# Modelling an antibody Fv against archaeal Rpo4

The target was Rpo4, a subunit of archaeal DNA-directed RNA polymerase. Nothing was assayed: all structures and effects on binding were computed predictions.

Target sequence: MIGKRVLSQEPVTLAEVKELTEAREKEGELTYEQTLTMDYCNKFAKLDKKKAEELIAEVEGLEKLSRRHAISLSDLLPSNADEIKLLFSKEHFVLSDEEISKLLDIVGKYKG

Starting Fv: VH: QVQLVQSGGGLVKPGGSLRLSCAASGFNLRNSAISWIRQAPGKGLEWVSDIIALFGLIEYADFVKGRLTISRDNVKNSMYLHMNSLRVEDTAVYYCARSQQLDTVWGQGTLVTVSA VL: EIVMTQSPGTLSLSPGETATLSCRASQMVNKYSVAWYQQRRGQAPRLLIYGASNRYTDTPDRFRGSGSGTDFILTISRLEPEDFAVYYCQYVDFLGETFGQGTKLEIK

Here is the predicted structure of the unmutated complex.
């Protein structure tokens, strides 16, 4: 699935998918599906891998959140409290106003 | 009033296709997290798919991989579950449900019967 | 892959009694990701308990959730006629959602 985060034991960011796809292109011609993946990542991968990992490390400091949550924040960079609430709407926990504000502050460091 | 109204079920033969509809009123599907959950007759609940349309996030259970797709009509505020290559074991009531910060709403369910 | 196993499969009790329903995860899980649902005959499920122990809106105080790690319990005190239904535990994470197989609470 193009643009889908990998739902496995070892998920990756869009930034990492972009980097892998660019490396593959340097080795040879991309398939049609690989070209679609590259186009998607060029449009929607918002952070380079280094910045994505920095954001992930900051987010993992919150007790309720895992690396998978942090990857979602890195890929999507939500702009406001409502988007954060929506991103975590399926969880059986509720983020406090303080936790949401902290996440917005963290994400805000990486928005250009 | 927040509501999900379902339609599109029925009887199909194995290998056939069906489209289930989930229409929302009182809220916008684009800005909502939706789950599809099924229940075979006399059996328990089984998760099928999650979607957050605003972010383009879609997840499917392993047993339906490659056979289901989801589409959305913003004008009708409706979501569609396209089911292909149906098997007898796909016979179930299919629910769509919204979860929004623990605020949950369930559709009434749609029966899909797959039999020869 | 996490499996949620409920016991008993069927529990037969009378109104006024106390029901104890068990849900066991195949490995340690975050209790913040555990919920309980009620499904009355012919109806869609409804959320009762979230975060293992928090009552959802309009859940009567006779419903009590507890547990952590691998073992989760739903206790229903002073059973009312409307409480005779099927109960499901659920675990949710980014990989998807997992329901237990259900416990049917039926009138003796």
């Amino acid at each position: 699935m193009i643009g889908k985060r990998v739902l496995s034991q070892e998920p990756v960011t869009l930034a990492e998918v972009k980097e892998l796809t660019e490396a593959r292109e340097k080795e040879g011609e991309l398939t049609y599906e690989q070209t679609l993946t590259m186009d998607y990542c060029n449009k929607f991968a918002k952070l380079d891998k280094k910045k994505a990992e920095e954001l992930i490390a900051e987010v993992e400091g919150l007790e309720k959140l895992s690396r998978r949550h942090a990857i979602s924040l890195s890929d999507l960079l939500p702009s406001n409290a409502d988007e954060i609430k929506l991103l975590f709407s399926k969880e059986h926990f509720v983020l406090s106003d303080e936790e949401i504000s902290k996440l917005l502050d963290i994400v805000g460091k990486y928005k250009g | 009033q927040v509501q999900l109204v379902q339609s599109g079920g029925g009887l199909v033969k194995p290998g056939g296709s069906l489209r289930l509809s989930c229409a929302a009123s009182g809220f916008n599907l684009r800005n909502s997290a939706i789950s599809w959950i099924r229940q075979a007759p006399g059996k328990g609940l089984e998760w099928v798919s999650d979607i957050i349309a605003l972010f383009g996030l879609i997840e499917y259970a392993d047993f339906v991989k490659g056979r289901l797709t989801i589409s959305r009509d913003n004008v009708k505020n409706s979501m569609y579950l396209h089911m292909n290559s149906l098997r007898v074991e796909d016979t179930a009531v299919y629910y769509c449900a919204r979860s929004q910060q623990l605020d949950t709403v369930w559709g009434q369910g749609t029966l899909v019967t797959v039999s020869a | 892959e996490i499996v949620m196993t409920q016991s008993p499969g069927t529990l037969s009790l009378s109104p006024g009694e106390t029901a104890t329903l068990s849900c066991r995860a195949s490995q340690m899980v975050n209790k913040y990701s555990v919920a309980w649902y009620q499904q009355r005959r012919g109806q869609a499920p409804r959320l009762l308990i979230y975060g293992a122990s928090n009552r959802y809106t309009d859940t009567p105080d006779r419903f009590r959730g507890s547990g952590s790690g691998t073992d989760f319990i739903l206790t229903i005190s002073r059973l009312e006629p409307e409480d005779f239904a099927v109960y499901y535990c659920q675990y949710v994470d980014f990989l998807g959602e997992t329901f237990g197989q259900g416990t049917k609470l039926e009138i003796k």

Residues were numbered sequentially along each chain, not by an antibody scheme.

In the starting model, heavy-chain I52, L54 and F55 of CDR-H2 covered a helical patch formed by target L76, E83, L86 and L87. Target K90 lay against heavy-chain A33, hydrogen-bonded to heavy-chain S35 and formed a salt bridge with heavy-chain D50. Target H92 was surrounded by heavy-chain L102 and light-chain A35, G51, Q90 and V92. Each trial modified the best design so far, called the template.

## 1. Heavy-chain E59→Y, light-chain S33→L

Heavy-chain E59 in CDR-H2 had no lasting contact, and light-chain S33 in CDR-L1 grazed target H92. Introduced together, the changes were a predicted setback for binding.

The tyrosine reached target K4, and the leucine met target H69, E91 and F93. These added contacts did not explain the loss.

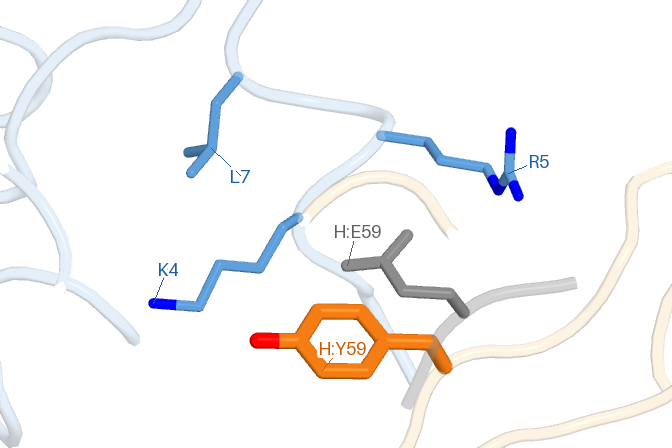
Heavy-chain E59→Y, with the old side chain gray, the new one orange, and target K4, R5 and L7 blue. These views use one predicted model apiece and draw its polar contacts as dashes; some don't hold up in repeat predictions, and the text doesn't count them.

## 2. Heavy-chain N31→D and I52→N

Heavy-chain N31 in CDR-H1 brushed target L86, while heavy-chain I52 rested on target L86 and L87. The pair appeared to impair modelled binding severely.

No reliable placement emerged. Putting a polar amide against two leucines probably cost hydrophobic packing, although the added charge could also have contributed.

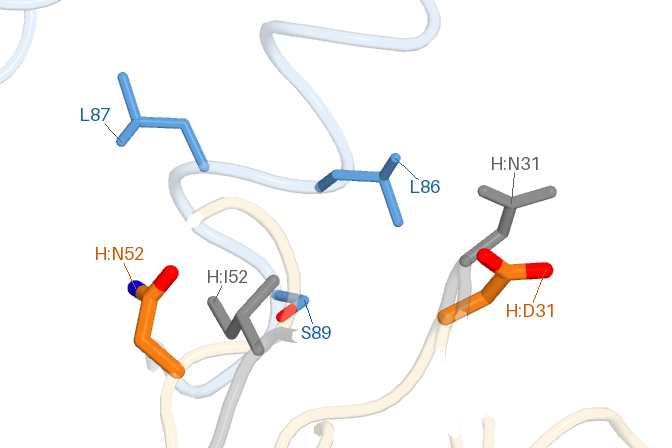
Heavy-chain I52→N and N31→D with target L86, L87 and S89.

## 3. Heavy-chain L102→H, light-chain V34→L

Heavy-chain L102 in CDR-H3 contacted target H92 and V94; light-chain V34 in CDR-L1 skimmed target H92. The binder bearing both changes was predicted to perform like the template, which was retained.

The new histidine held no steady contact, and the leucine stayed peripheral. Gains elsewhere, including light-chain Y32 against target E63 and K64, may have compensated.

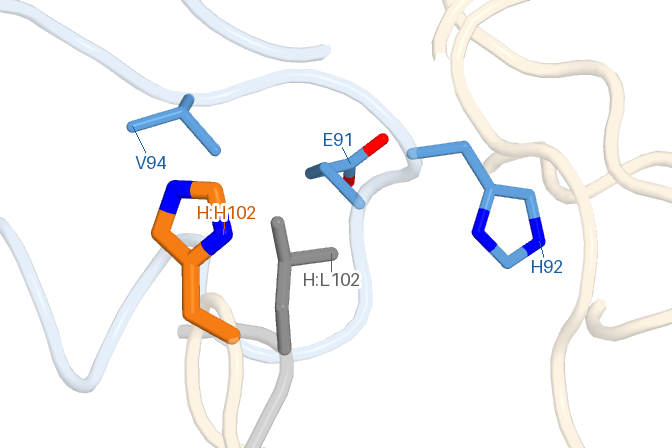
Heavy-chain L102→H with target E91, H92 and V94.

## 4. Heavy-chain S35→G, light-chain E97→K

Heavy-chain S35 in CDR-H1 hydrogen-bonded to target K90, which light-chain E97 in CDR-L3 scarcely reached. Carrying these changes, the binder was unchanged in predicted binding, and neither was kept.

Glycine gave up the hydrogen bond, while the new lysine lay against target K90. That bond was perhaps dispensable, or offset by a new one between light-chain S33 and target R68.

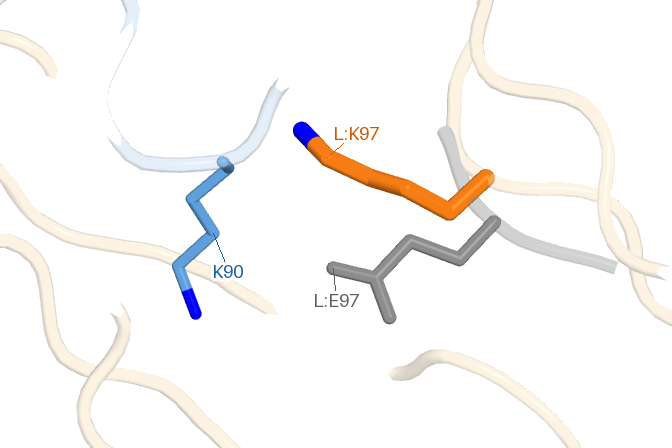
Light-chain E97→K with target K90.

## 5. Heavy-chain A33→W and S99→L

Heavy-chain A33 in CDR-H1 sat against target K90, and heavy-chain S99 in CDR-H3 lightly touched target S89 and K90. Computed binding under these changes was impaired.

The complex could not be modelled confidently. Two larger side chains may have crowded the space occupied by target K90.

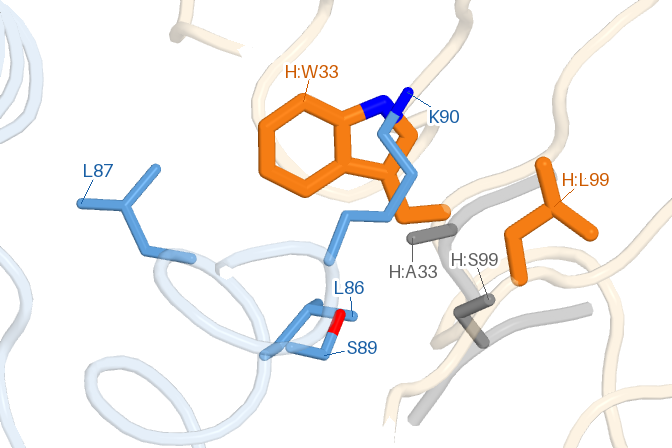
Heavy-chain A33→W and S99→L with target L86, L87, S89 and K90.

## 6. Heavy-chain N31→Q and F55→L

Heavy-chain N31 bordered target L86, and heavy-chain F55 covered target L76, E83, L86 and L87. With both changes, the complex was expected to form as readily as before, so the template stood.

Glutamine remained marginal, while leucine kept the phenylalanine's partners. This suggested that the patch accepted a hydrophobic side chain without an aromatic ring.

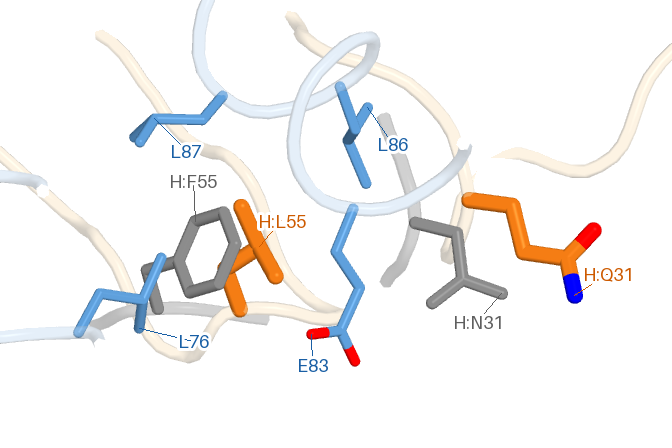
Heavy-chain F55→L and N31→Q with target L76, E83, L86 and L87.

## 7. Light-chain S33→R and F94→E

Light-chain S33 grazed target H92, and light-chain F94 in CDR-L3 leaned on target R68. In this binder, the pair was a setback for predicted binding.

The arginine hydrogen-bonded to target H69 and formed a salt bridge with target E91; the glutamate stayed against target R68. Stripping water from the new charges may have cost more than these interactions returned.

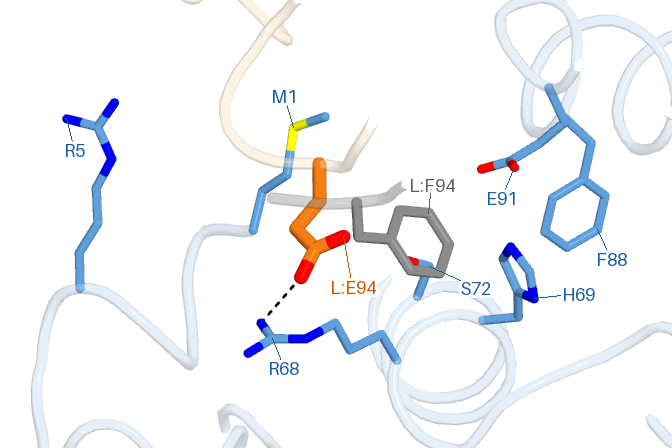
Light-chain F94→E with target residues including R68, H69, S72 and E91.

## 8. Light-chain Y32→S and V34→Y

In CDR-L1, light-chain Y32 rested on target F93, and light-chain V34 hardly met target H92. The changes appeared to have no effect on modelled binding and were set aside.

The binder shifted, and the serine's backbone hydrogen-bonded to that of target H92, possibly balancing the lost ring packing. The new tyrosine made little contact.

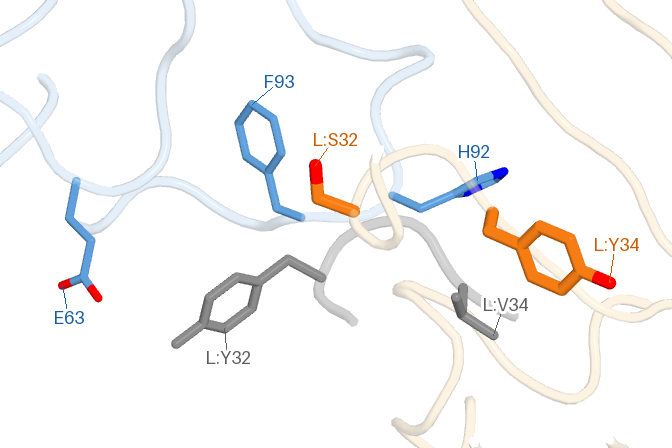
Light-chain Y32→S and V34→Y with target E63, H92 and F93.

## 9. Heavy-chain Q101→N, light-chain F94→K

Heavy-chain Q101 in CDR-H3 lay against target K85, and light-chain F94 against target R68. The binder bearing both changes outperformed the template in the predictions and replaced it.

Asparagine hydrogen-bonded to the backbone of target K85 and, through its own backbone, to that of target S89. Lysine stretched along target R68, H69, S72 and L87, its backbone bonding to target H69 and E91. Both loops seemed better seated, but this trial could not divide the credit.

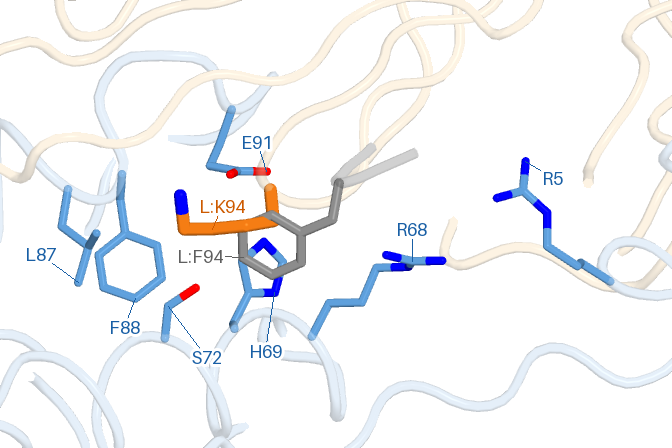
Light-chain F94→K with target residues including R68, H69, S72, L87 and E91.

## 10. Light-chain K94→F

This reversal removed the lysine spanning target R68, H69, S72 and L87. Carrying phenylalanine again, the binder was impaired in predicted binding relative to the template.

The ring touched only target S72 and L87. The backbone hydrogen bonds vanished, as did one between light-chain D93 and target S66. Lysine therefore helped in this setting, perhaps by letting CDR-L3 settle closer.

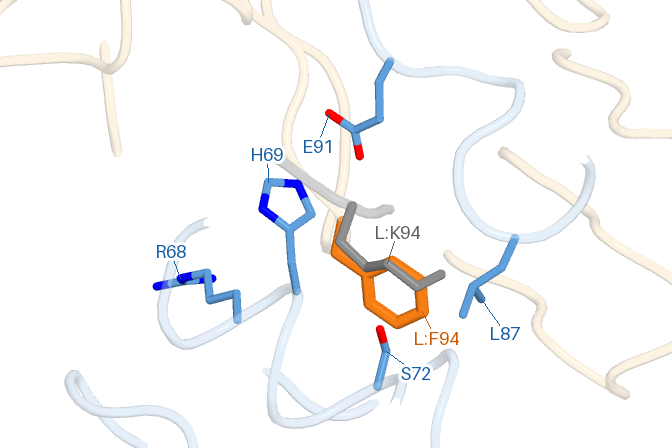
Light-chain K94→F with target R68, H69, S72, L87 and E91.

## 11. Heavy-chain L54→Y

Heavy-chain L54 in CDR-H2 touched only target L86. Predicted binding under this change was improved, and tyrosine entered the template.

It kept that contact while lying against target E83 and hydrogen-bonding to it. A ring tipped with a hydroxyl probably suited this boundary between hydrophobic and acidic surface.

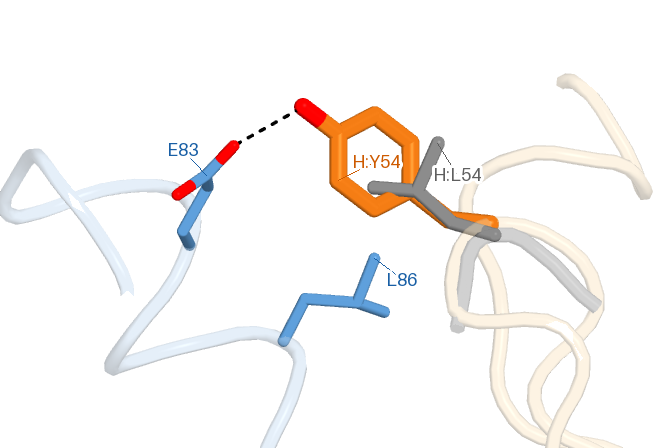
Heavy-chain L54→Y with target E83 and L86.

## 12. Heavy-chain L102→I, light-chain D93→N

Heavy-chain L102 contacted target H92 and V94. Light-chain D93 in CDR-L3 hydrogen-bonded to target S66 and formed a salt bridge with target R68. After both changes, the complex was expected to form less readily.

Isoleucine retained only target V94, and asparagine touched target R68 without either polar interaction. Since trial 3 had tolerated losing the leucine's contacts, the missing charge seemed the likelier cause, though it was not isolated.

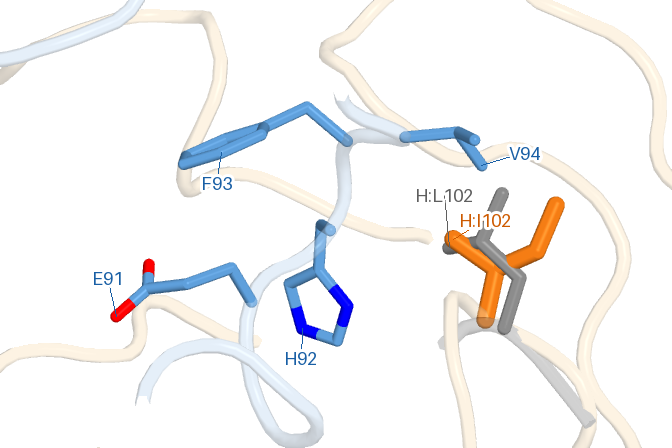
Heavy-chain L102→I with target E91, H92, F93 and V94.

## 13. Light-chain Y32→K and K94→N

Light-chain Y32 now hydrogen-bonded to target E63 and also touched target K64 and F93. Light-chain K94 met target R68, H69 and the backbone of target L87. Introduced here, the changes were a computed setback for binding.

The new lysine kept only target F93; asparagine hydrogen-bonded to target S72 and the backbone of target R68. Light-chain N30 also lost its bond to target K64, so a looser hold on that loop was a plausible cause.

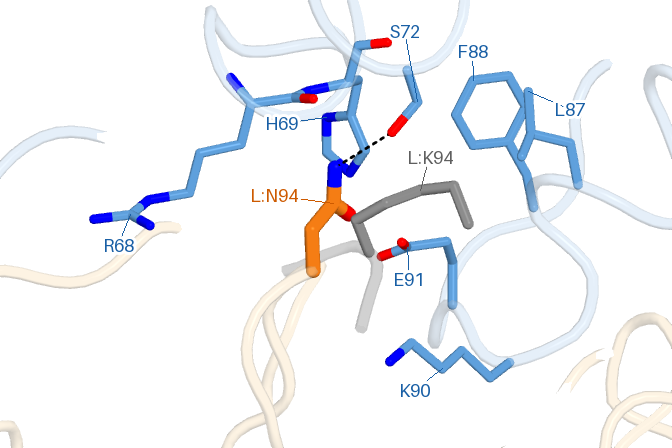
Light-chain K94→N with target residues including R68, H69, S72 and L87.

## 14. Light-chain S33→G and K94→F

Light-chain S33 still grazed target H92, while light-chain K94 engaged target R68, H69 and L87. Together, the changes appeared to improve modelled binding, and both joined the template.

Glycine remained marginal, but phenylalanine nestled among target R68, H69, S72, L87 and F88, its backbone bonding to target E91. The backbones of light-chain D93 and L95 gained hydrogen bonds to target R68. Since phenylalanine alone had lost ground in trial 10, glycine may have supplied room or flexibility, although heavy-chain Y54 had also arrived in between.

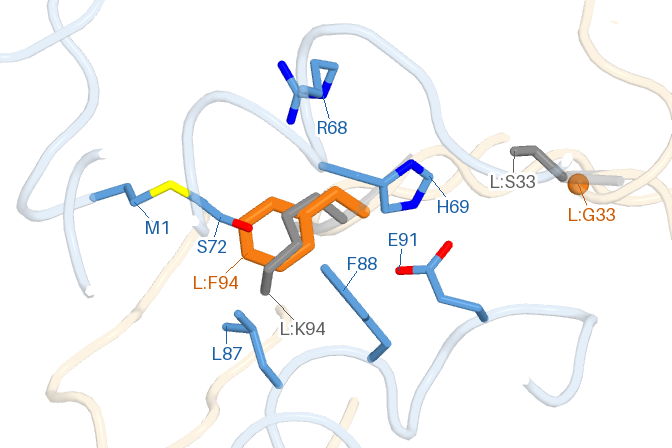
Light-chain K94→F and S33→G with target residues including R68, H69, S72, L87 and F88.

## 15. Light-chain Y32→L and G33→A

Light-chain Y32 held target E63, K64 and F93, and light-chain G33 just reached target H92. The binder bearing these changes was predicted to underperform the template by a wide margin.

It shifted, and leucine lost target E63 while alanine added nothing. Light-chain N30 and D93 lost hydrogen bonds to target E63, K64 and S66. The missing tyrosine, the added methyl group or both may have unseated these loops.

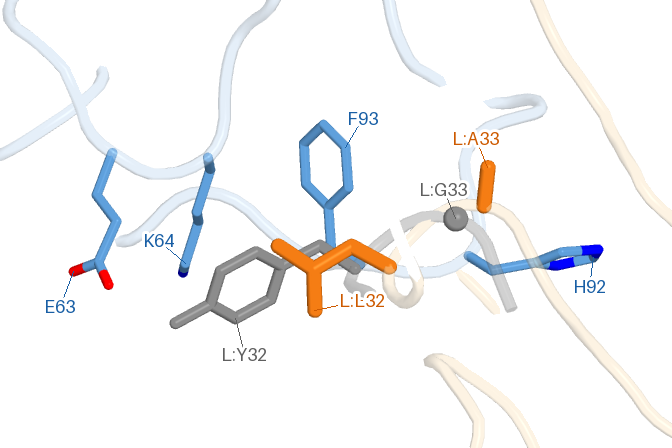
Light-chain Y32→L and G33→A with target E63, K64, H92 and F93.

## 16. Heavy-chain R30→Y

Heavy-chain R30 in CDR-H1 had no consistent target partner. Carrying tyrosine, the binder was unchanged in computed binding, and the template stayed.

Tyrosine found no partner either, suggesting that the position lay outside the interface.

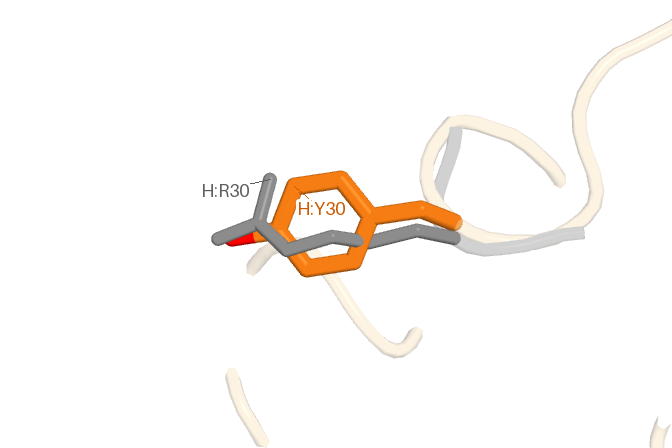
Heavy-chain R30→Y, with no target residue close enough to draw.

## 17. Light-chain V34→L and Y56→A

Light-chain V34 skimmed target H92, and light-chain Y56 in CDR-L2 made no sustained contact. Predicted binding under these changes was preserved; neither was adopted.

The binder shifted, but leucine stayed peripheral and alanine unengaged, which probably explained the tolerance.

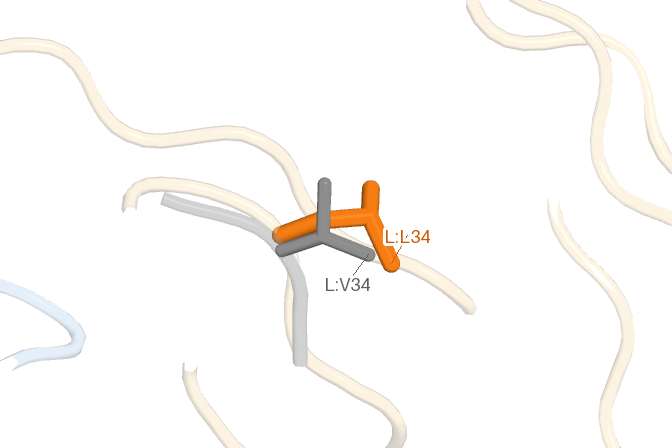
Light-chain V34→L, with no target residue near enough to show.

## 18. Light-chain V34→L and V92→T

Light-chain V34 brushed target H92, and light-chain V92 in CDR-L3 pressed against it. With both changes, the complex was expected to form just as readily, leaving the template in place.

Both new residues kept those relationships, although the binder moved and light-chain Y32 lost target F93. Threonine's valine-like shape probably preserved the local packing.

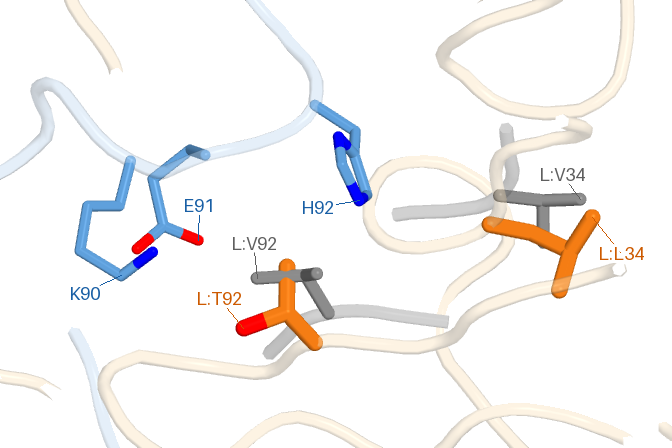
Light-chain V92→T and V34→L with target K90, E91 and H92.

## The final design

The best design came from trial 14, with a confidently modelled interface and far better predicted binding than the start. It carried heavy-chain L54→Y and Q101→N and light-chain S33→G; light-chain position 94 had returned to phenylalanine.

Final Fv: VH: QVQLVQSGGGLVKPGGSLRLSCAASGFNLRNSAISWIRQAPGKGLEWVSDIIAYFGLIEYADFVKGRLTISRDNVKNSMYLHMNSLRVEDTAVYYCARSQNLDTVWGQGTLVTVSA VL: EIVMTQSPGTLSLSPGETATLSCRASQMVNKYGVAWYQQRRGQAPRLLIYGASNRYTDTPDRFRGSGSGTDFILTISRLEPEDFAVYYCQYVDFLGETFGQGTKLEIK

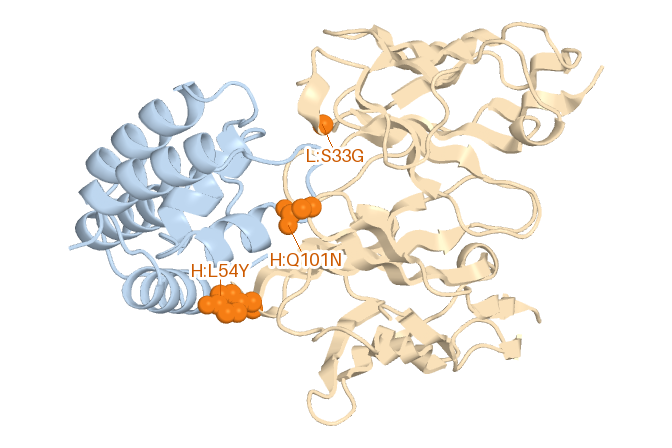
The final complex, with the target pale blue, the binder pale orange and side chains differing from the start as orange spheres.

## What the target wanted

Over target L76, L86 and L87, the predictions favored hydrophobic side chains: isoleucine at heavy-chain 52 and phenylalanine or leucine at heavy-chain 55. Tyrosine at heavy-chain 54 extended this patch to target E83. Around target K90, the best model had acidic heavy-chain D50 and light-chain E97 with small heavy-chain A33 and S99, while heavy-chain N101 met the backbone of target S89. Target H92 remained enclosed by both chains.

On the light chain, the predictions favored tyrosine at 32 for target E63 and K64, aspartate at 93 for target S66 and R68, and glycine at 33 paired with phenylalanine at 94. With serine at light-chain 33, lysine had been the better partner.

The predictions disfavored designs with a polar residue at heavy-chain 52, bulk at heavy-chain 33 and 99, larger residues at light-chain 33, a neutral amide at light-chain 93 or an acid at light-chain 94. All these warnings came from paired changes, so individual blame remained an inference.